# A nanobody against outer arm dynein light chain 1

The target was outer arm dynein light chain 1 from Trifolieae, or possibly one domain of it.

Target sequence: MSNIIGDLREKAKVRVTGTVTGGTDGSSRVQWYKSYLSTLDENNLAALSTSTAVAKAFRIPPGAIGCYIVAKFTPMSPDGRSGEPTFVISDRTIECREG

Starting nanobody: EVQLVESGGGLVQAGDSLRLSCTASGRTSGIALMAWFRQAPGKEREFVSVIELFSGSTDYADSVRGRFSISADSAKNTVYLQMNSLKPEDTAVYYCAVLNYIVQGRYYDEGEYKHWGQGTQVTVSS

Predicted complex (target, then binder):
């Protein structure tokens, strides 16, 4: 199952795993967002990153505290075709870094 | 809107197998998860199985793990539930549900799913 791996705290690094490994052969992309909702509503997404390679870790900014983070994964084939994006929403909201 | 139609339910004997199908039609672009839930009379609807259409990754409720198998034909927007070694406790209405995104750690919760089929009855006699 596709999921966000890493600590759901500010300044921690996260990445998307479990999805087909398109980033090694087709340059699949990920873009990170925050959401105030536990469900997907594209009108309530705010970008936290530009589109990057799937393998690149994303460092959670302080501005995401109290929000869910959302990864938009866009599969890309080696010939440059993009597939339907898949969205993954975190289990819980981002916490402050302790200590 | 997306429309979901389950089929393949019926009356079988304990120990038998049965295969359910669920086909999505209408607004099907962006479907990420297809899941099966079931509801026995007088009980809450419970999670059975889920498949992530893009990756083929699956998960199962513990009560059916090893007996049930979920698969998909993404070209047909169809999910299948192969139910083997059926028990009277498997008697329920089986519902198909879809979600256009992946909810990490919450796809077991019926409340996360927005679109449901009307269900198909499965009855397992002893």
């Amino acid at each position: 199952m596709s999921n966000i791996i890493g600590d759901l705290r500010e300044k921690a690094k996260v990445r998307v795993t479990g999805t087909v490994t398109g980033g090694t052969d087709g340059s699949s992309r990920v873009q990170w967002y925050k959401s105030y909702l536990s469900t997907l509503d594209e009108n309530n997404l705010a970008a936290l990153s530009t589109s990057t390679a799937v393998a690149k870790a994303f460092r959670i900014p302080p501005g995401a505290i109290g929000c869910y983070i959302v990864a938009k994964f866009t599969p890309m084939s080696p010939d440059g075709r993009s597939g339907e994006p898949t969205f993954v929403i975190s289990d819980r909201t981002i916490e402050c870094r302790e200590g | 809107e997306v429309q979901l139609v389950e089929s393949g339910g019926g009356l079988v004997q304990a120990g038998d197998s049965l295969r359910l199908s669920c086909t999505a039609s209408g607004r099907t672009s962006g479907i990420a998860l297809m899941a099966w839930f079931r509801q026995a009379p007088g009980k809450e609807r419970e999670f059975v199985s889920v498949i992530e259409l893009f990756s083929g990754s699956t998960d199962y409720a513990d009560s059916v793990r090893g007996r049930f198998s979920i698969s998909a034909d993404s070209a047909k927007n169809t999910v299948y539930l192969q139910m083997n070694s059926l028990k009277p406790e498997d008697t329920a209405v089986y519902y198909c549900a879809v979600l256009n995104y992946i909810v990490q750690g919450r796809y077991y919760d019926e409340g996360e799913y927005k679109h449901w089929g009307q269900g198909t009855q499965v009855t397992v006699s002893s």

Every structure and binding outcome here was computed, and none was tested experimentally. Residues are numbered sequentially along each chain, without an antibody numbering scheme.

The starting binder laid its CDR3 loop along a target strand, with Ile102 hydrogen-bonding, backbone to backbone, to the target's Phe87 and Ile89. Its CDR2 loop met the target's N-terminal Met1 and Ser2 and the loop around Thr19. Each step made one edit to the template, the best design so far.

## The strand and the N-terminus

Step 1 changed binder Arg106 to Glu, giving a far weaker predicted binder. The arginine had hydrogen-bonded to the backbone of the target's Ser38, Ser90 and Asp91, and the variant had no reliable pose. Glutamate cannot donate such bonds, and its charge may have been unwelcome near Asp91.

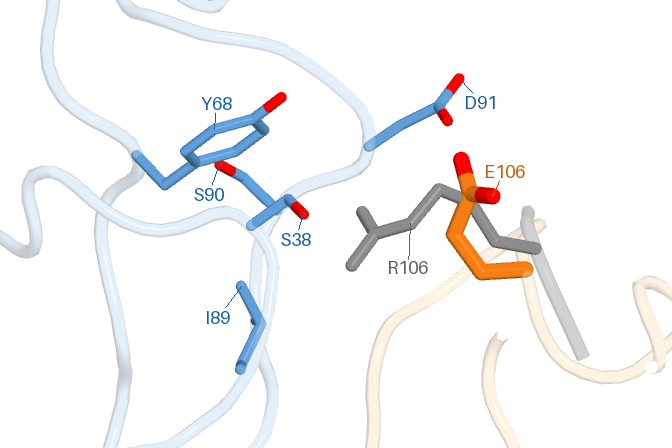
Arg106 to Glu, overlaid on the template's pose near Ser38, Ser90 and Asp91, with the old side chain gray, the new one orange and target residues blue. These views use one predicted model apiece and draw its polar contacts as dashes; the text counts only contacts that most of the models share.

With binder Glu52 to Leu in step 2, predicted binding suffered. Glutamate had hydrogen-bonded to both the backbone and side chain of the target's Ser2. Leucine kept only the packing against Met1, suggesting that the polar contacts mattered.

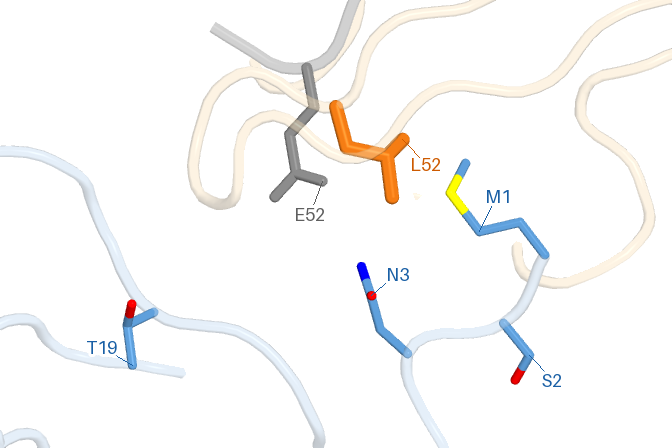
Glu52 to Leu, beside target Met1 and Ser2.

Step 3, binder Val50 to Tyr, was computed to be much worse. Valine had only grazed the target's Met1, and the tyrosine variant could not be placed confidently. There may have been no room for a ring.

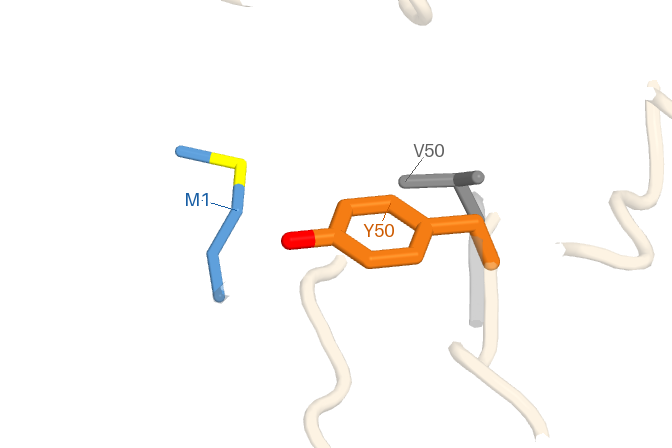
Val50 to Tyr, beside target Met1.

In step 4, the Ile102 to Trp variant was predicted to bind far less tightly than the template. Besides pairing with the strand, the binder's isoleucine had rested against target Thr86 and Val88. No dependable pose emerged with tryptophan, whose bulk plausibly kept the backbones apart.

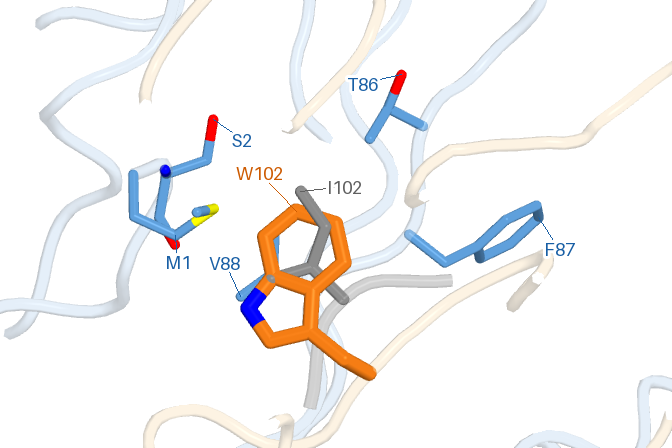
Ile102 to Trp, overlaid on the template's pose near target Thr86, Phe87 and Val88.

## The Gly18 loop and the CDR3 contacts

Given Ser55 to Asn in step 5, the binder was expected to bind better, and this became the template. Serine had scarcely reached the target's Gly18. The longer asparagine hydrogen-bonded to the Gly18 backbone, while its own backbone bonded to target Thr21. These gains apparently outweighed the loss of binder Arg106's bond to target Ser90.

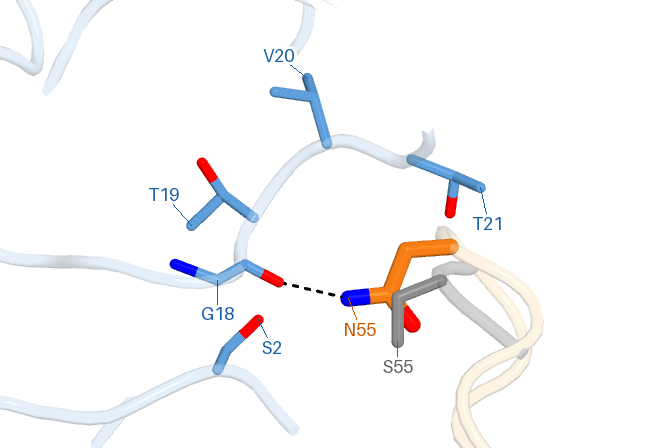
Ser55 to Asn, beside target Gly18, Thr19, Val20 and Thr21.

In step 6's Val103 to Gln variant, predicted recognition of the target was far poorer. The binder's valine had packed against target Ile89 and Asp91, and glutamine left the pose uncertain. A longer, flexible side chain may have suited this strand-side position badly.

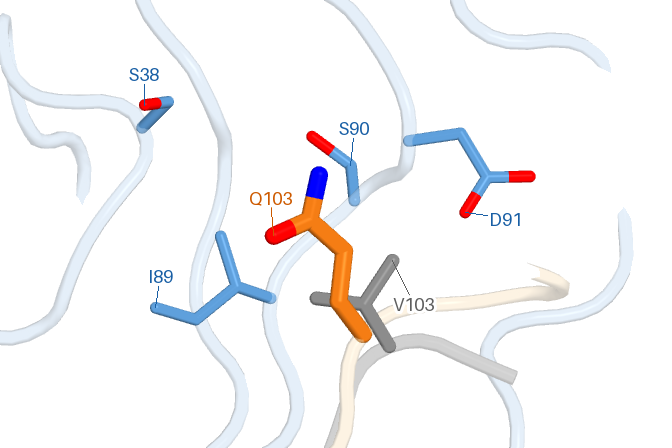
Val103 to Gln, overlaid on the template's pose near target Ile89, Ser90 and Asp91.

Step 7 swapped binder Tyr107 to Phe, leaving predicted binding about the same and the template unchanged. Both rings lay against the target's Met1, so the hydroxyl seemed dispensable. Elsewhere, binder Arg106 regained its bond to target Ser90, while binder Val103 lost its packing.

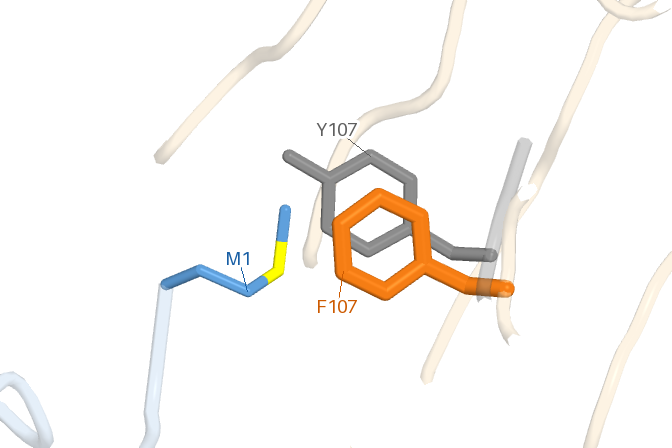
Tyr107 to Phe, beside target Met1.

With binder Tyr101 to Arg in step 8, modelled binding fell sharply. Tyrosine had nestled among the target's Thr39, Leu40, Phe87 and Ile89. Arginine lost the Phe87 contact and brought a charge to a largely hydrophobic patch, which probably preferred a ring.

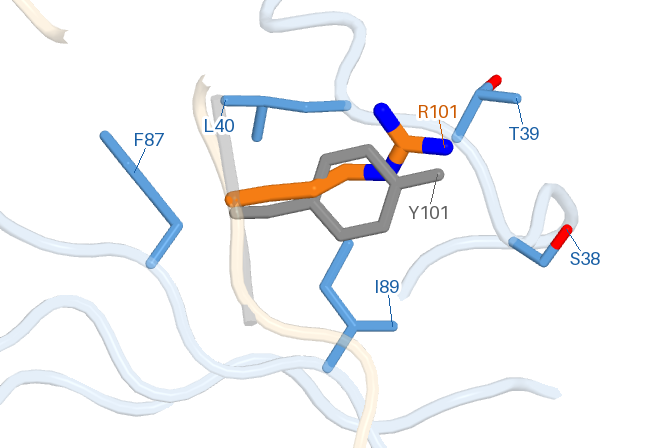
Tyr101 to Arg, among target Thr39, Leu40, Phe87 and Ile89.

## Around Glu84 and Met1

Step 9, binder Ser29 to Lys in CDR1, was probably neutral by prediction and was not kept. Serine had just brushed the target's Glu84. Lysine packed against it but formed no salt bridge, and binder Val103 again lost its packing. Simply placing opposite charges close together did not appear to help.

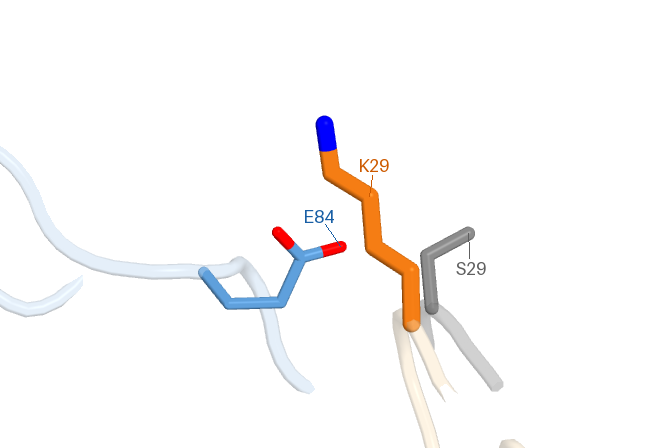
Ser29 to Lys, beside target Glu84.

In step 10, the complex with the Tyr107 to Ile variant was predicted to be much weaker. The binder's ring had leaned on target Met1, and isoleucine yielded no trustworthy pose. Since phenylalanine had been tolerated, a flat aromatic face seemed to matter more than hydrophobicity alone.

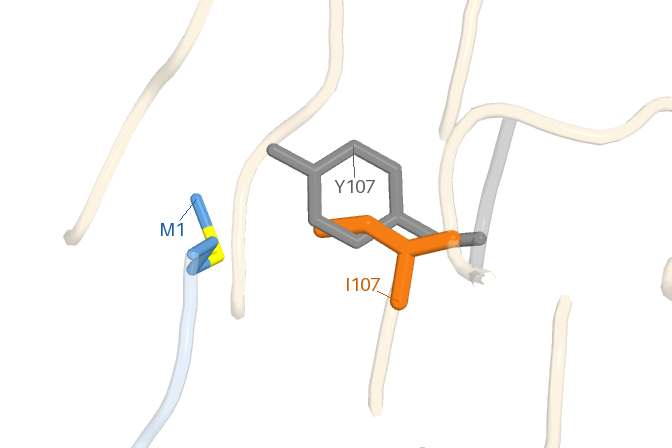
Tyr107 to Ile, beside target Met1.

Given Tyr107 to Pro in step 11, the binder was expected to bind far worse. Its placement was again unresolved. Proline removed the aromatic ring that had met target Met1, and it may also have distorted CDR3 by restricting the backbone.

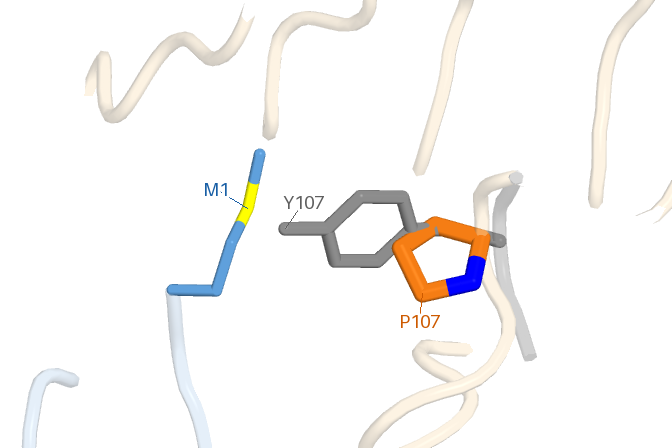
Tyr107 to Pro, overlaid on the template's pose near target Met1.

In step 12's Phe54 to Arg variant, predicted recognition improved, making it the new template. The binder's phenylalanine had packed against target Thr19, Phe73 and Pro75. Arginine instead formed a salt bridge with target Glu84 and hydrogen-bonded to Thr86 and the backbone of Glu84 and Pro85. Its long reach and hydrogen-bond donors apparently suited this acidic, polar stretch.

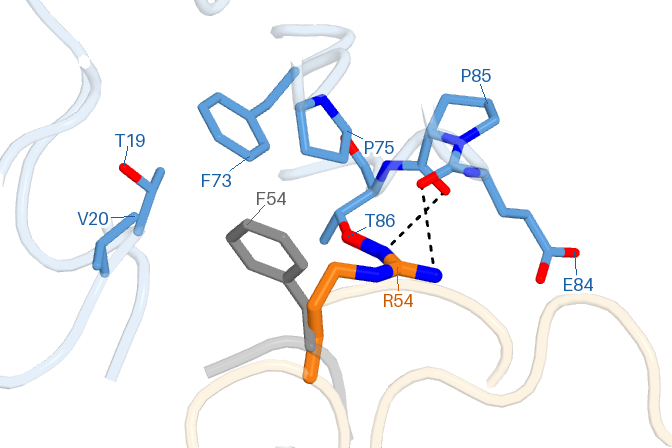
Phe54 to Arg, among target Thr19, Phe73, Pro75, Glu84, Pro85 and Thr86.

## Between the strand and the N-terminus

Step 13 swapped binder Ile102 to Phe, producing a far weaker predicted binder. In this template, isoleucine touched the target's Met1, Ser2, Thr86 and Val88. Phenylalanine preserved the backbone pairing but lost Thr86, and binder Gly30 and Arg54 lost contacts with target Glu84. The ring may have shifted the whole fit.

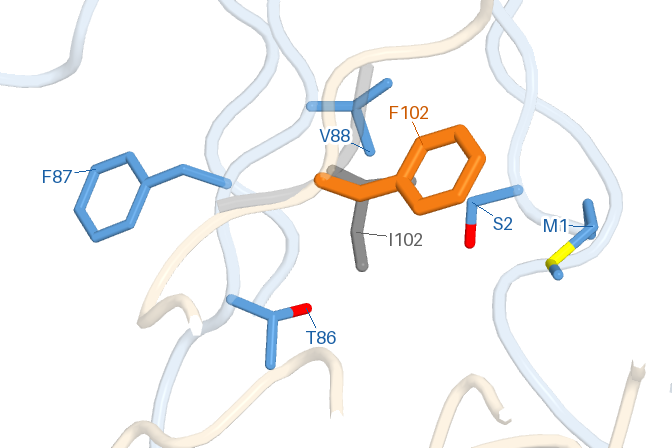
Ile102 to Phe, among target Met1, Ser2, Thr86, Phe87 and Val88.

With binder Ile102 to Leu in step 14, predicted binding declined. The backbone pairing survived, but contact with target Ser2 vanished, as did the packing of binder Arg54 on Glu84 and Arg106 on Ser38. Leucine is the same size as isoleucine, so shape probably mattered: isoleucine branches at the beta carbon, which favors an extended strand.

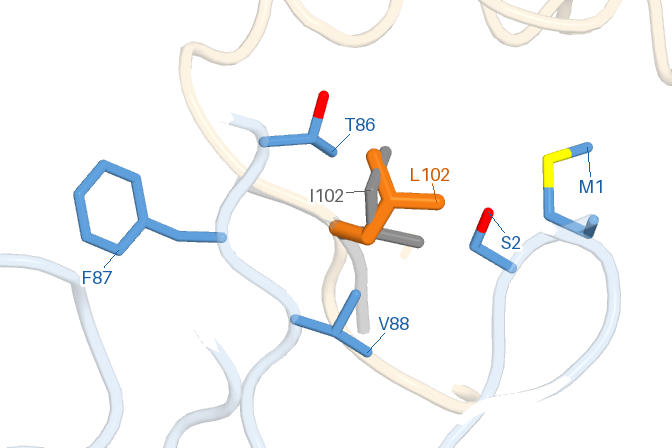
Ile102 to Leu, among target Met1, Ser2, Thr86, Phe87 and Val88.

Step 15, binder Glu52 to Ile, was computed to be far worse. Like leucine earlier, isoleucine touched target Met1 but could not hydrogen-bond to Ser2. Binder Gln104 picked up a bond to Ser2, apparently a poor substitute, while binder Ser57 lost its bond to Met1 and contacts with target Glu84 thinned.

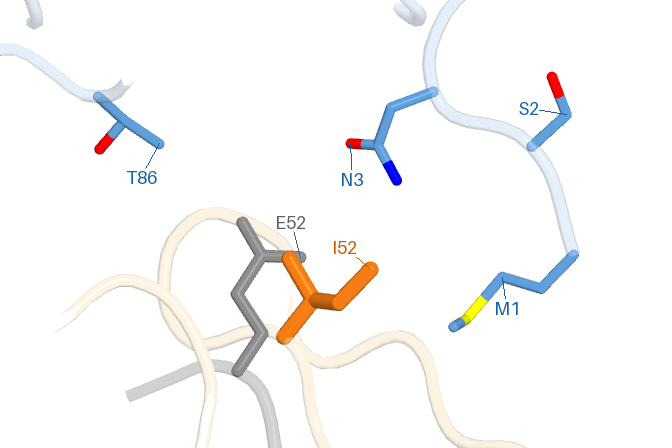
Glu52 to Ile, beside target Met1, Ser2, Asn3 and Thr86.

In step 16, the Ser57 to Ile variant was predicted to bind less tightly than the template. The binder's serine had both touched target Met1 and hydrogen-bonded to its backbone. Isoleucine kept only the packing, and binder Gly30 lost its bond to target Glu84. The small hydroxyl seemed more useful here than extra hydrophobic surface.

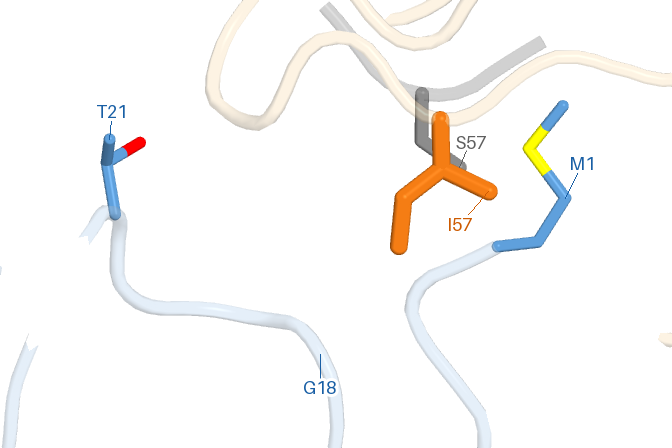
Ser57 to Ile, beside target Met1, Gly18 and Thr21.

## Along the strand

Given Val103 to Ile in step 17, the binder was expected to bind worse. Valine had packed against target Asp91, whereas isoleucine merely skimmed Ile89, and contacts with target Glu84 thinned. Valine's packing had also vanished in the neutral steps, so its loss does not explain the result. With glutamine also disfavored, extra length may have been the problem.

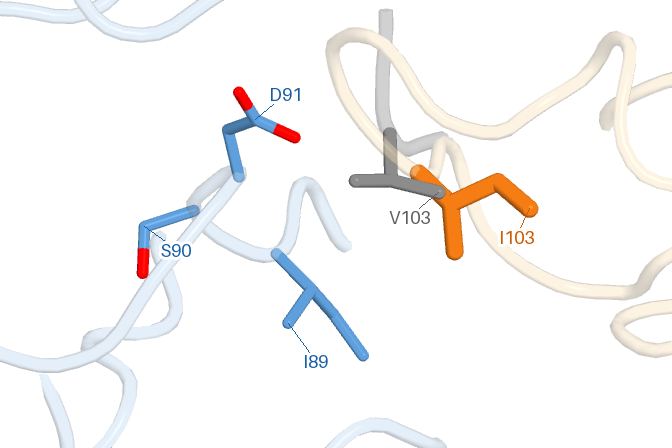
Val103 to Ile, beside target Ile89, Ser90 and Asp91.

In step 18's Ile102 to Val variant, predicted recognition improved, and the edit was kept. The binder's valine retained the backbone pairing and the contacts with target Met1 and Ser2, while giving up Thr86 and Val88. Fewer contacts do not themselves explain a gain. Taken with tryptophan, phenylalanine and leucine, the result suggested a tight site that preferred a small, beta-branched residue.

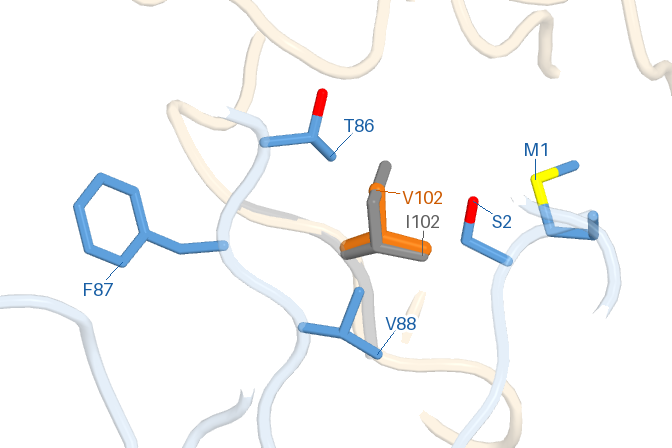
Ile102 to Val, among target Met1, Ser2, Thr86, Phe87 and Val88.

## The assembled interface

The best design carried Ser55 to Asn, Phe54 to Arg and Ile102 to Val. It had a confidently modelled interface and was predicted to bind far better than the start.

Final nanobody: EVQLVESGGGLVQAGDSLRLSCTASGRTSGIALMAWFRQAPGKEREFVSVIELRNGSTDYADSVRGRFSISADSAKNTVYLQMNSLKPEDTAVYYCAVLNYVVQGRYYDEGEYKHWGQGTQVTVSS

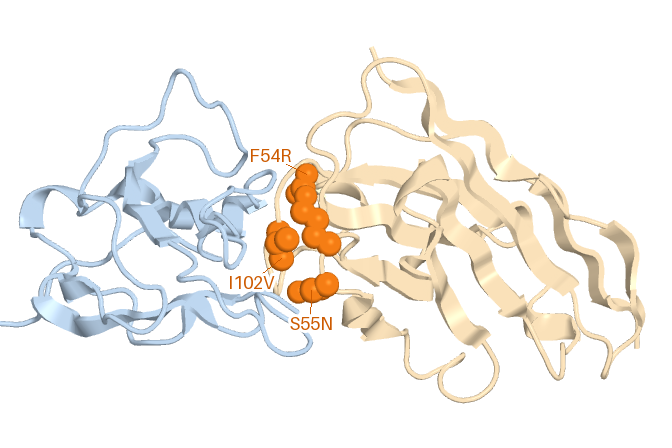
The final complex, with the target pale blue, the binder pale orange and the side chains that differ from the start as orange spheres.

The predictions favored a CDR3 paired with the backbone of target Phe87 and Ile89, with compact valines at binder positions 102 and 103. Around them, they favored tyrosine at 101 for the target's Leu40 and Phe87 patch, arginine at 106 for the backbone near Asp91, and an aromatic ring at 107 against Met1.

In CDR2 they favored polar side chains: Glu52 for target Ser2, Arg54 for Glu84 through Thr86, Asn55 for the Gly18 loop and Ser57 for the Met1 backbone. They disfavored added bulk at binder positions 50, 102 and 103, hydrophobic replacements at 52 and 57, arginine at 101, an acid at 106, and losing the aromatic ring at 107.